# Designing a minibinder against an archaeal Toprim domain-containing protein

The target is a Toprim domain-containing protein from a DPANN group archaeon.

Target sequence: MKTITNDHHHSEIRSLLDKLAQRERSVLIVEGKRDSFALKQLLPGAEIFSLSNQKRSLYESAEHIASNFNEAILMLDADQKGKELSKKMVTYLQSLGVKVSKDGEKLLKLANRRHIQDLRSVVI

Starting binder sequence: SMFEKLFKLVEKLIERLGMPEEMVKEFEKVRKSYEEKGSLSKEDLKELISIANELFEVIDEYAPDDKEANEIQDEIIPFAGPLGKEIRSQ

Predicted structure:
Amino acid sequence: MKTITNDHHHSEIRSLLDKLAQRERSVLIVEGKRDSFALKQLLPGAEIFSLSNQKRSLYESAEHIASNFNEAILMLDADQKGKELSKKMVTYLQSLGVKVSKDGEKLLKLANRRHIQDLRSVVI
Amino acid sequence: SMFEKLFKLVEKLIERLGMPEEMVKEFEKVRKSYEEKGSLSKEDLKELISIANELFEVIDEYAPDDKEANEIQDEIIPFAGPLGKEIRSQ
């Protein structure tokens, strides 16, 4: 099951990742620096924003994103914490006029992974 | 080289913060292998990347405060691109 699923989706995952890197004025939103490190290995030119910035609320993070980007791609884990962060960020970013993409969720489903940092194990 | 820069960074972190003994042993194995061969095998490179990923959690635990932890982690982030390019080339 795992081997067949991973092999079958490998090129599709790589293609989606490459398309994400090409979007102008867009940012990939991750929870922490471990996720940022993992995604930069896959997409070295991507704009990535880490939510675990010290001293900044989630809303302040959304304001910063809205000032610099017109689209945000949520690359948050598919666990309870990641889903809660996603809901809050969708609400905040949309209220600030930022387009929000669910392609991170699509990537995790295609890769059969719950954590963004694990996407490397499928593509690399 | 990128590897020598990363090794030097990790060595400084071990000295400044202390690190879990097992992590230090794994790092030394990879470093010694590089010194002997002049390059890293795919397996050694995967291990180095694994160590680099673990550093983020270790730094959060061992650094004296959140500001220093963030600053140290930011020194590691620039290695992501080069490491990703290297593993893909093998």
């Amino acid at each position: 099951m795992k081997t067949i699923t991973n092999d079958h989706h490998h090129s599709e995952i790589r293609s989606l990742l490459d398309k994400l890197a090409q979007r102008e004025r867009s940012v990939l939103i991750v929870e922490g620096k471990r996720d940022s490190f993992a995604l930069k290995q896959l997409l070295p030119g991507a704009e990535i924003f880490s939510l675990s910035n010290q001293k900044r609320s989630l809303y302040e993070s959304a304001e910063h994103i809205a000032s610099n980007f017109n689209e945000a791609i949520l690359m948050l884990d598919a666990d309870q914490k990641g889903k809660e962060l996603s809901k809050k960020m969708v609400t905040y970013l949309q209220s600030l006029g930022v387009k929000v993409s669910k392609d991170g969720e699509k990537l995790l489903k295609l890769a059969n992974r719950r954590h963004i940092q694990d996407l490397r194990s499928v593509v690399i | 080289s990128m590897f020598e820069k990363l090794f030097k960074l990790v060595e400084k972190l071990i000295e400044r913060l202390g690190m879990p003994e097992e992590m230090v042993k794994e790092f030394e194995k990879v470093r010694k292998s590089y010194e002997e061969k002049g390059s890293l095998s795919k397996e050694d490179l995967k291990e180095l990347i694994s160590i680099a990923n673990e550093l983020f959690e270790v730094i959060d635990e061992y650094a004296p405060d959140d500001k220093e932890a963030n600053e140290i982690q930011d020194e590691i982030i620039p290695f992501a691109g080069p490491l990703g390019k290297e593993i893909r080339s093998q």

All structures and outcomes described here were predicted by computation, and none was measured.

Mutant 1. A80S changed a binder alanine in helix 4 that rested against the target's F37 and K40. Predicted affinity decreased sharply, and the complex could not be modelled reliably. Serine is scarcely larger than alanine, so the likely problem was a polar hydroxyl in a nonpolar contact.

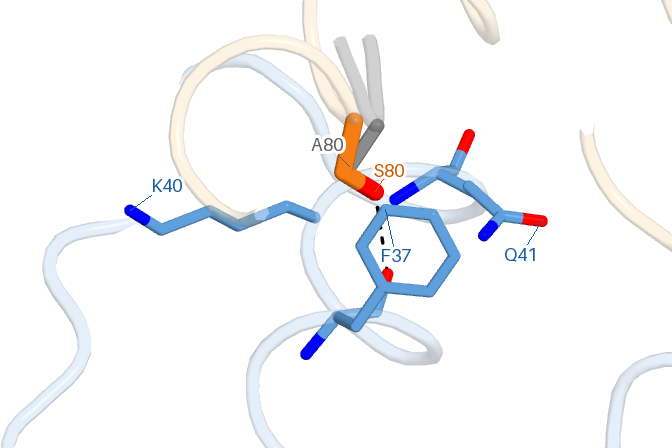
A80S beside target F37, K40 and Q41, with the old side chain in gray, the new one in orange and target residues in blue. The close-ups each come from a single predicted structure, whose polar contacts are dashed; some don't hold up in repeat predictions, and the text doesn't count them.

Mutant 2. In I49Q+I76A, binder I49 had grazed the target's Q41 and R120, while I76 had leaned on its F37. The pair was computed to be highly unfavorable, with no dependable binding mode. Shortening I76 may have uncovered the aromatic ring, though I49Q could also have contributed.

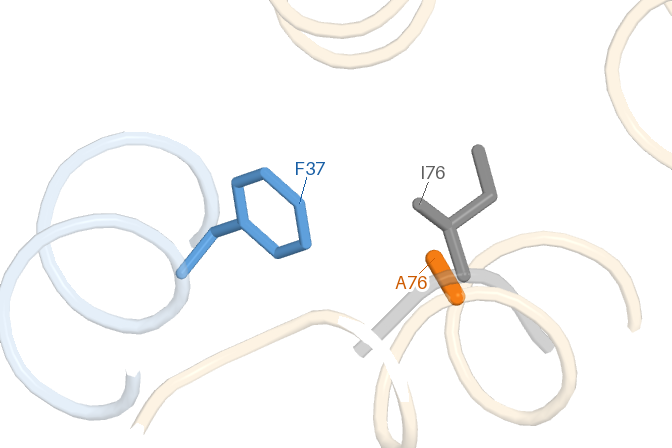
I76A next to target F37.

Mutant 3. F56W+A80S enlarged the binder phenylalanine lying against target K33, R34 and F37, and again replaced the alanine beside F37 and K40. The modelled interaction got much weaker and the binder's placement became uncertain. A80S had done this alone, so little could be learned about tryptophan.

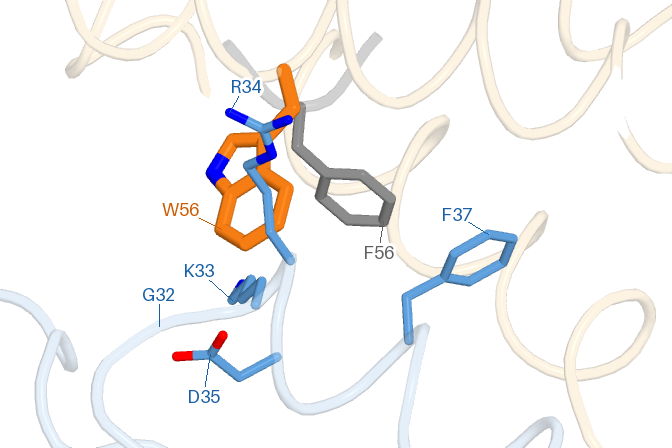
F56W with target G32, K33, R34, D35 and F37.

Mutant 4. I49V+F56Y trimmed the binder's light contact with target Q41 and R120 and added a hydroxyl to the ring touching K33, R34 and F37. This was expected to reduce affinity greatly, and no trustworthy complex emerged. The hydroxyl may have lacked room or a partner, but its effect was not separated from that of valine.

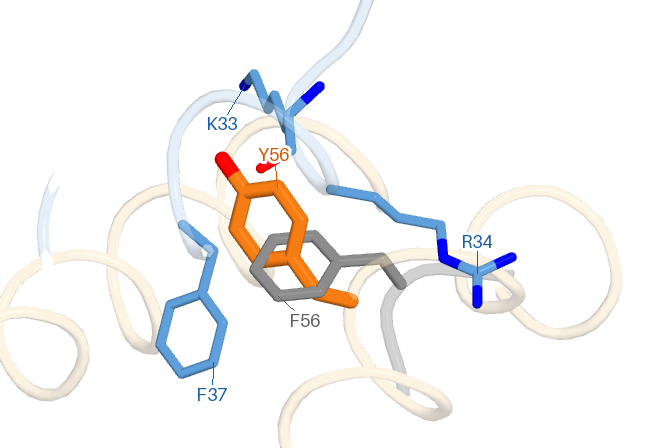
F56Y among target K33, R34 and F37.

Mutant 5. D65Q+Q73Y replaced a binder loop aspartate with no lasting target contact and a helix 4 glutamine that touched target K33. Predicted affinity increased, and this mutant replaced the starting design as the running best. Q65 reached target K55, while Y73 lay against K33 and hydrogen-bonded to its backbone. Binder I59 and D60 also engaged K33, although binder A52 and N53 left F37 and the latter lost its hydrogen bond to R120. The new loop contact and fuller coverage of K33 plausibly outweighed those losses, but neither substitution could be credited alone.

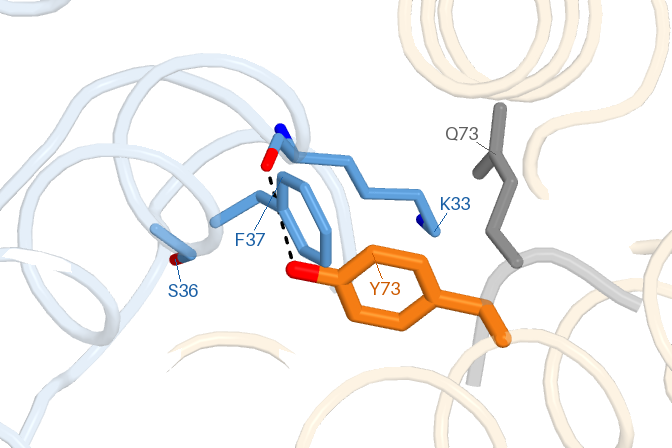
Q73Y with target K33, S36 and F37.

Mutant 6. S33D+E57K altered a binder serine in helix 2 that made no regular target contact and a glutamate that formed a salt bridge with target R34. The modelled interaction became far weaker, leaving no reliable structure of the complex. Placing a positive charge beside arginine was a likely contributor.

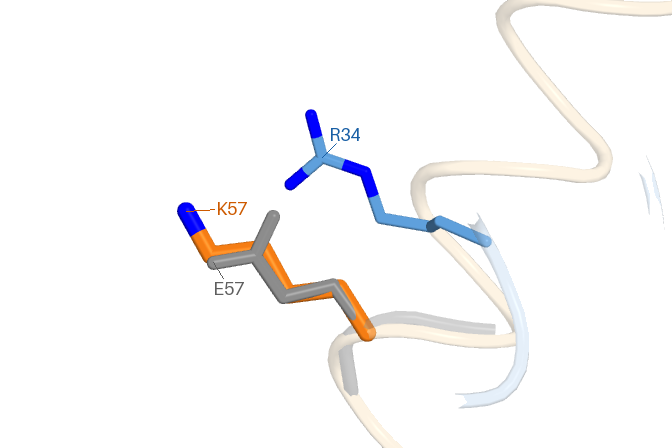
E57K facing target R34.

Mutant 7. E57K alone reversed the charge of the binder's salt-bridge partner for target R34. Predicted affinity decreased. K57 still touched R34, but the salt bridge was gone, as was binder N53's contact with that arginine. A new hydrogen bond from binder R88 to the backbone of target Q41 evidently did not compensate. The milder decline suggested that S33D had added to the damage in mutant 6.

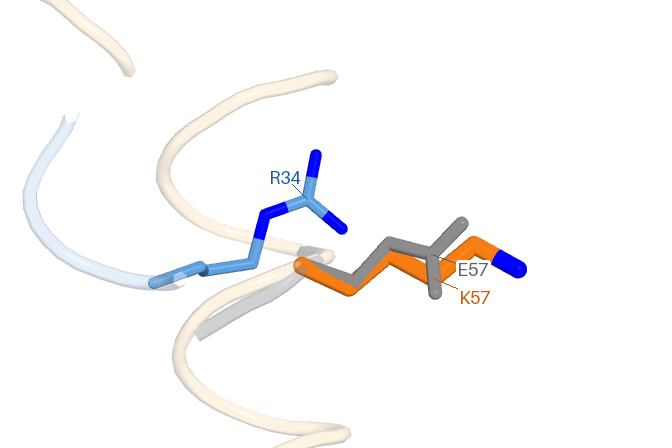
The single substitution E57K beside target R34.

Mutant 8. F56I+D60G removed the binder ring touching target K33 and F37, along with an aspartate that formed a salt bridge with K33 and hydrogen-bonded to its backbone and to target S52. The combination was computed to be strongly unfavorable. I56 still touched K33, R34 and F37, but G60 made no persistent contact, and binder Q65 left K55. Losing the aspartate's polar network was a plausible cause, though the smaller side chain at 56 may also have mattered.

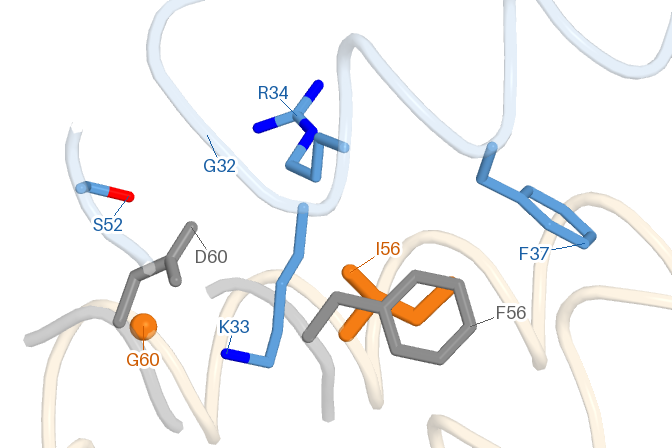
F56I+D60G with target G32, K33, R34, F37 and S52.

Mutant 9. A80L+G81A enlarged two binder neighbors: A80 sat against target F37, K40 and Q41, and G81 brushed K40, Q41 and P44. A large loss of affinity was predicted, with the binding mode unresolved. Both substitutions were nonpolar, which pointed to crowding where helix 4 approached the target.

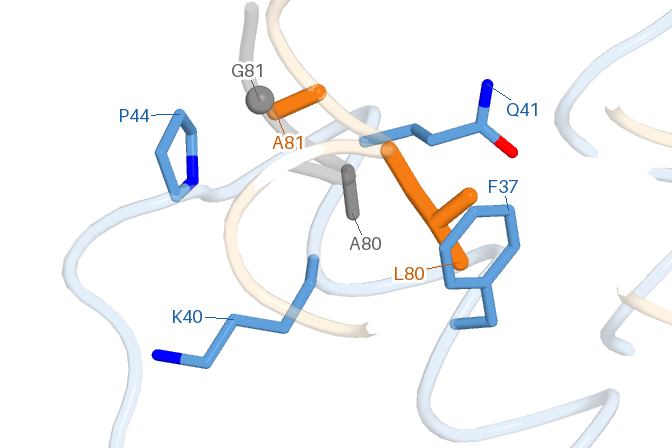
A80L+G81A near target F37, K40, Q41 and P44.

Mutant 10. A80M+G81S changed the same two small binder residues facing target F37, K40, Q41 and P44. It was expected to reduce affinity severely and gave no credible complex. Even flexible methionine may have been too large, although serine at 81 could share the blame.

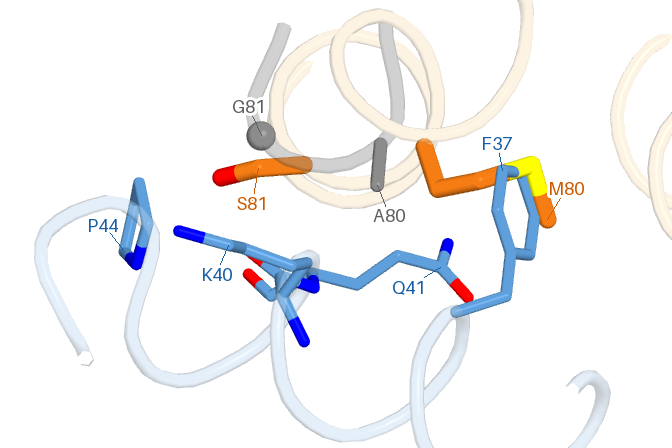
A80M+G81S near target F37, K40, Q41 and P44.

Mutant 11. N53S+A63G shortened a binder asparagine touching target R34 and a loop alanine without a stable target contact. The pair was computed to be favorable and became the running best. S53 hydrogen-bonded to target R120, binder I49 settled against Q41 and R120, and binder A52 returned to F37. Meanwhile, binder D60 lost its salt bridge with K33, and Y73 its hydrogen bond to that residue's backbone. Serine may have let helix 3 sit more snugly. G63 made no steady contact, so any benefit from it was probably indirect, perhaps through loop flexibility.

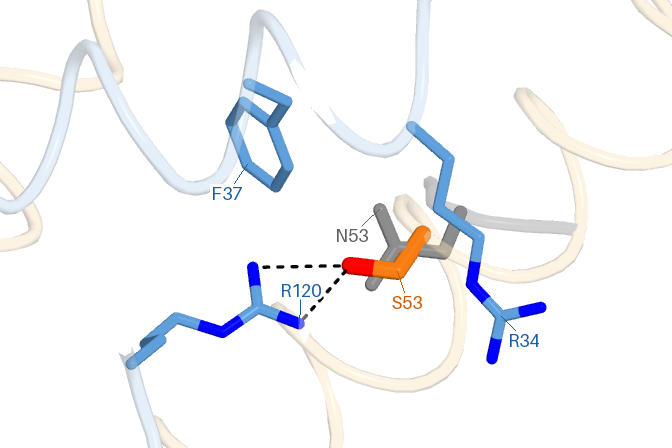
N53S with target R34, F37 and R120.

Mutant 12. A80E put a carboxylate in place of the binder methyl group adjoining target F37 and K40. Predicted affinity fell steeply, and the binder could not be placed with confidence. Despite the nearby lysine, glutamate was probably too large and polar for the site.

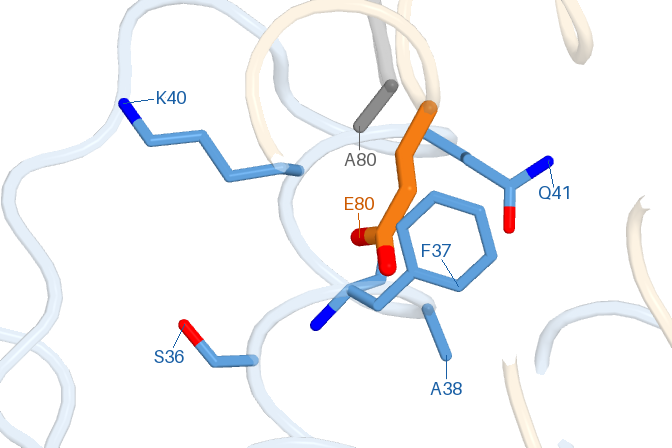
A80E with target S36, F37, A38, K40 and Q41.

Mutant 13. P64T replaced a binder loop proline that just reached target S52. Predicted affinity was essentially unchanged, and the running best kept proline. T64 skimmed target S52 and Q54, contacts presumably too light to matter.

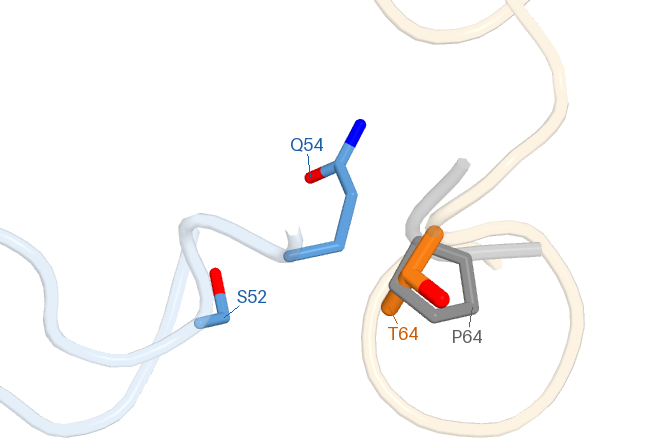
P64T beside target S52 and Q54.

Mutant 14. Y73M exchanged the binder tyrosine that now lay against target K33 and hydrogen-bonded to S36. The modelled interaction got stronger, making this the running best. M73 kept the K33 contact without the hydrogen bond. Binder D60 and the backbone of P64 gained hydrogen bonds to target N53, and P64 closed onto target S52, while a few packing contacts with K33 and Q41 lapsed. Flexible methionine may have covered the lysine's hydrocarbon stem while letting the loop settle closer.

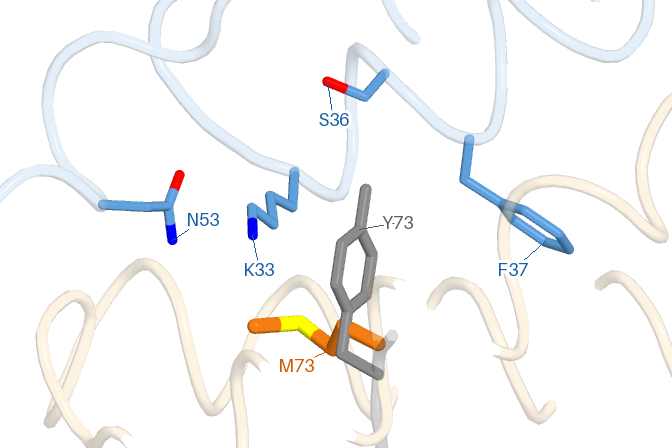
Y73M with target K33, S36, F37 and N53.

Mutant 15. I49S+Q65D replaced the binder isoleucine resting on target R120 and the glutamine that touched Q54 and K55 and hydrogen-bonded to the Q54 backbone. Predicted affinity decreased greatly. S49 hydrogen-bonded to target Q41, but D65 held no steady contact, and binder F56 and D60 lost contacts around G32 and K33. Aspartate probably lacked glutamine's reach, and serine offered little nonpolar surface to R120. Their separate effects remained unknown.

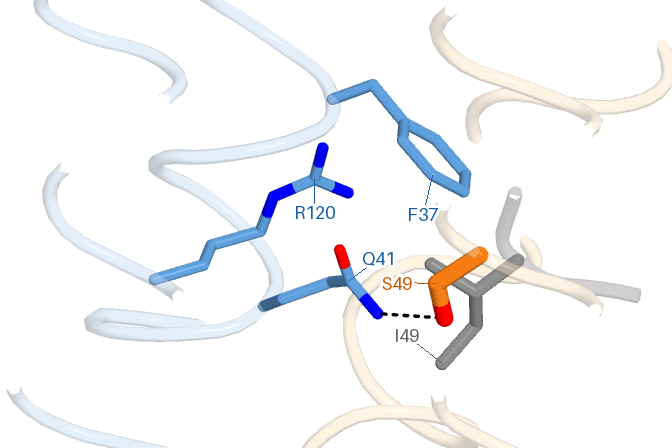
I49S with target F37, Q41 and R120.

Mutant 16. I49V+A80L shrank the binder side chain touching target R120 and enlarged the one against F37, K40 and Q41. It was computed to be very unfavorable, with no well-defined complex. Crowding at 80 would fit the earlier results, although valine at 49 had also appeared in an unfavorable pair.

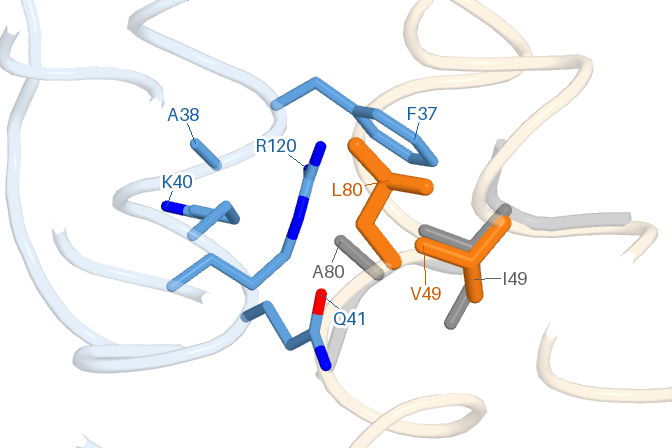
I49V+A80L with target F37, A38, K40, Q41 and R120.

Mutant 17. F56E+I76H made two binder residues on target F37 polar, with F56 also having touched K33 and R34. The modelled interaction got drastically weaker and its geometry was uncertain. Any attraction between glutamate and the basic residues probably could not repay the lost hydrophobic cover on F37.

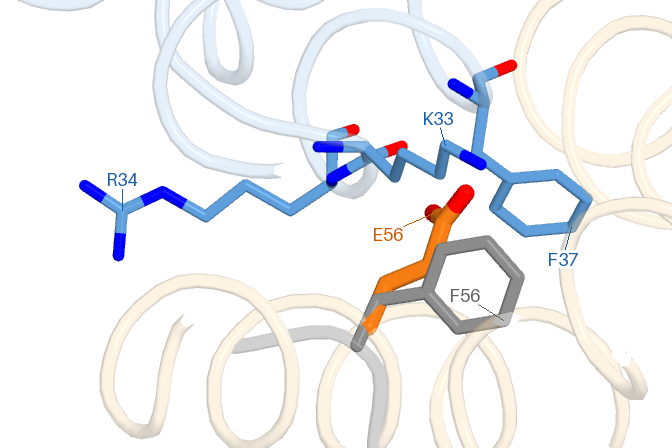
F56E among target K33, R34 and F37.

The best design overall was mutant 14, carrying N53S+A63G+D65Q+Q73M relative to the start. Its interface was modelled with confidence, and its predicted affinity was far higher than that of the starting binder.

Final binder sequence: SMFEKLFKLVEKLIERLGMPEEMVKEFEKVRKSYEEKGSLSKEDLKELISIASELFEVIDEYGPQDKEANEIMDEIIPFAGPLGKEIRSQ

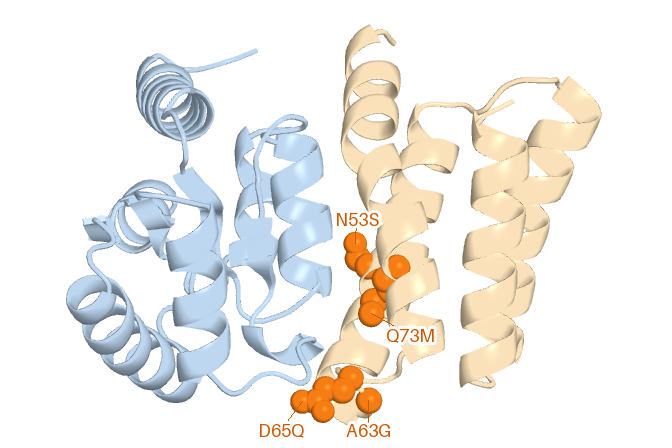
The final complex, with the target in pale blue, the binder in pale orange and side chains that differ from the start as orange spheres.

Against this target, the predictions favored nonpolar cover for F37, supplied by binder A52, F56, I76, I77 and A80. Position 80 appeared to need a small nonpolar side chain, since every mutant with a polar or larger one fared much worse. Keeping I49, F56, I76 and G81 was also favored, though these were only changed in pairs.

Around that core, the favored binder met target K33 with flexible, nonpolar M73 and acidic D74, and target R34 with E57 and D60. E57 ended up hydrogen-bonding to target Q117 in place of its earlier salt bridge, while D60 bonded to the K33 and R34 backbone. At the edges, small polar S53 reached target R120, and Q65, in the loop containing G63, reached target Q54 and K55. The predictions argued against a positive charge at 57, added bulk at 80 and 81, polar groups against F37, and shortening the side chains at 60 and 65.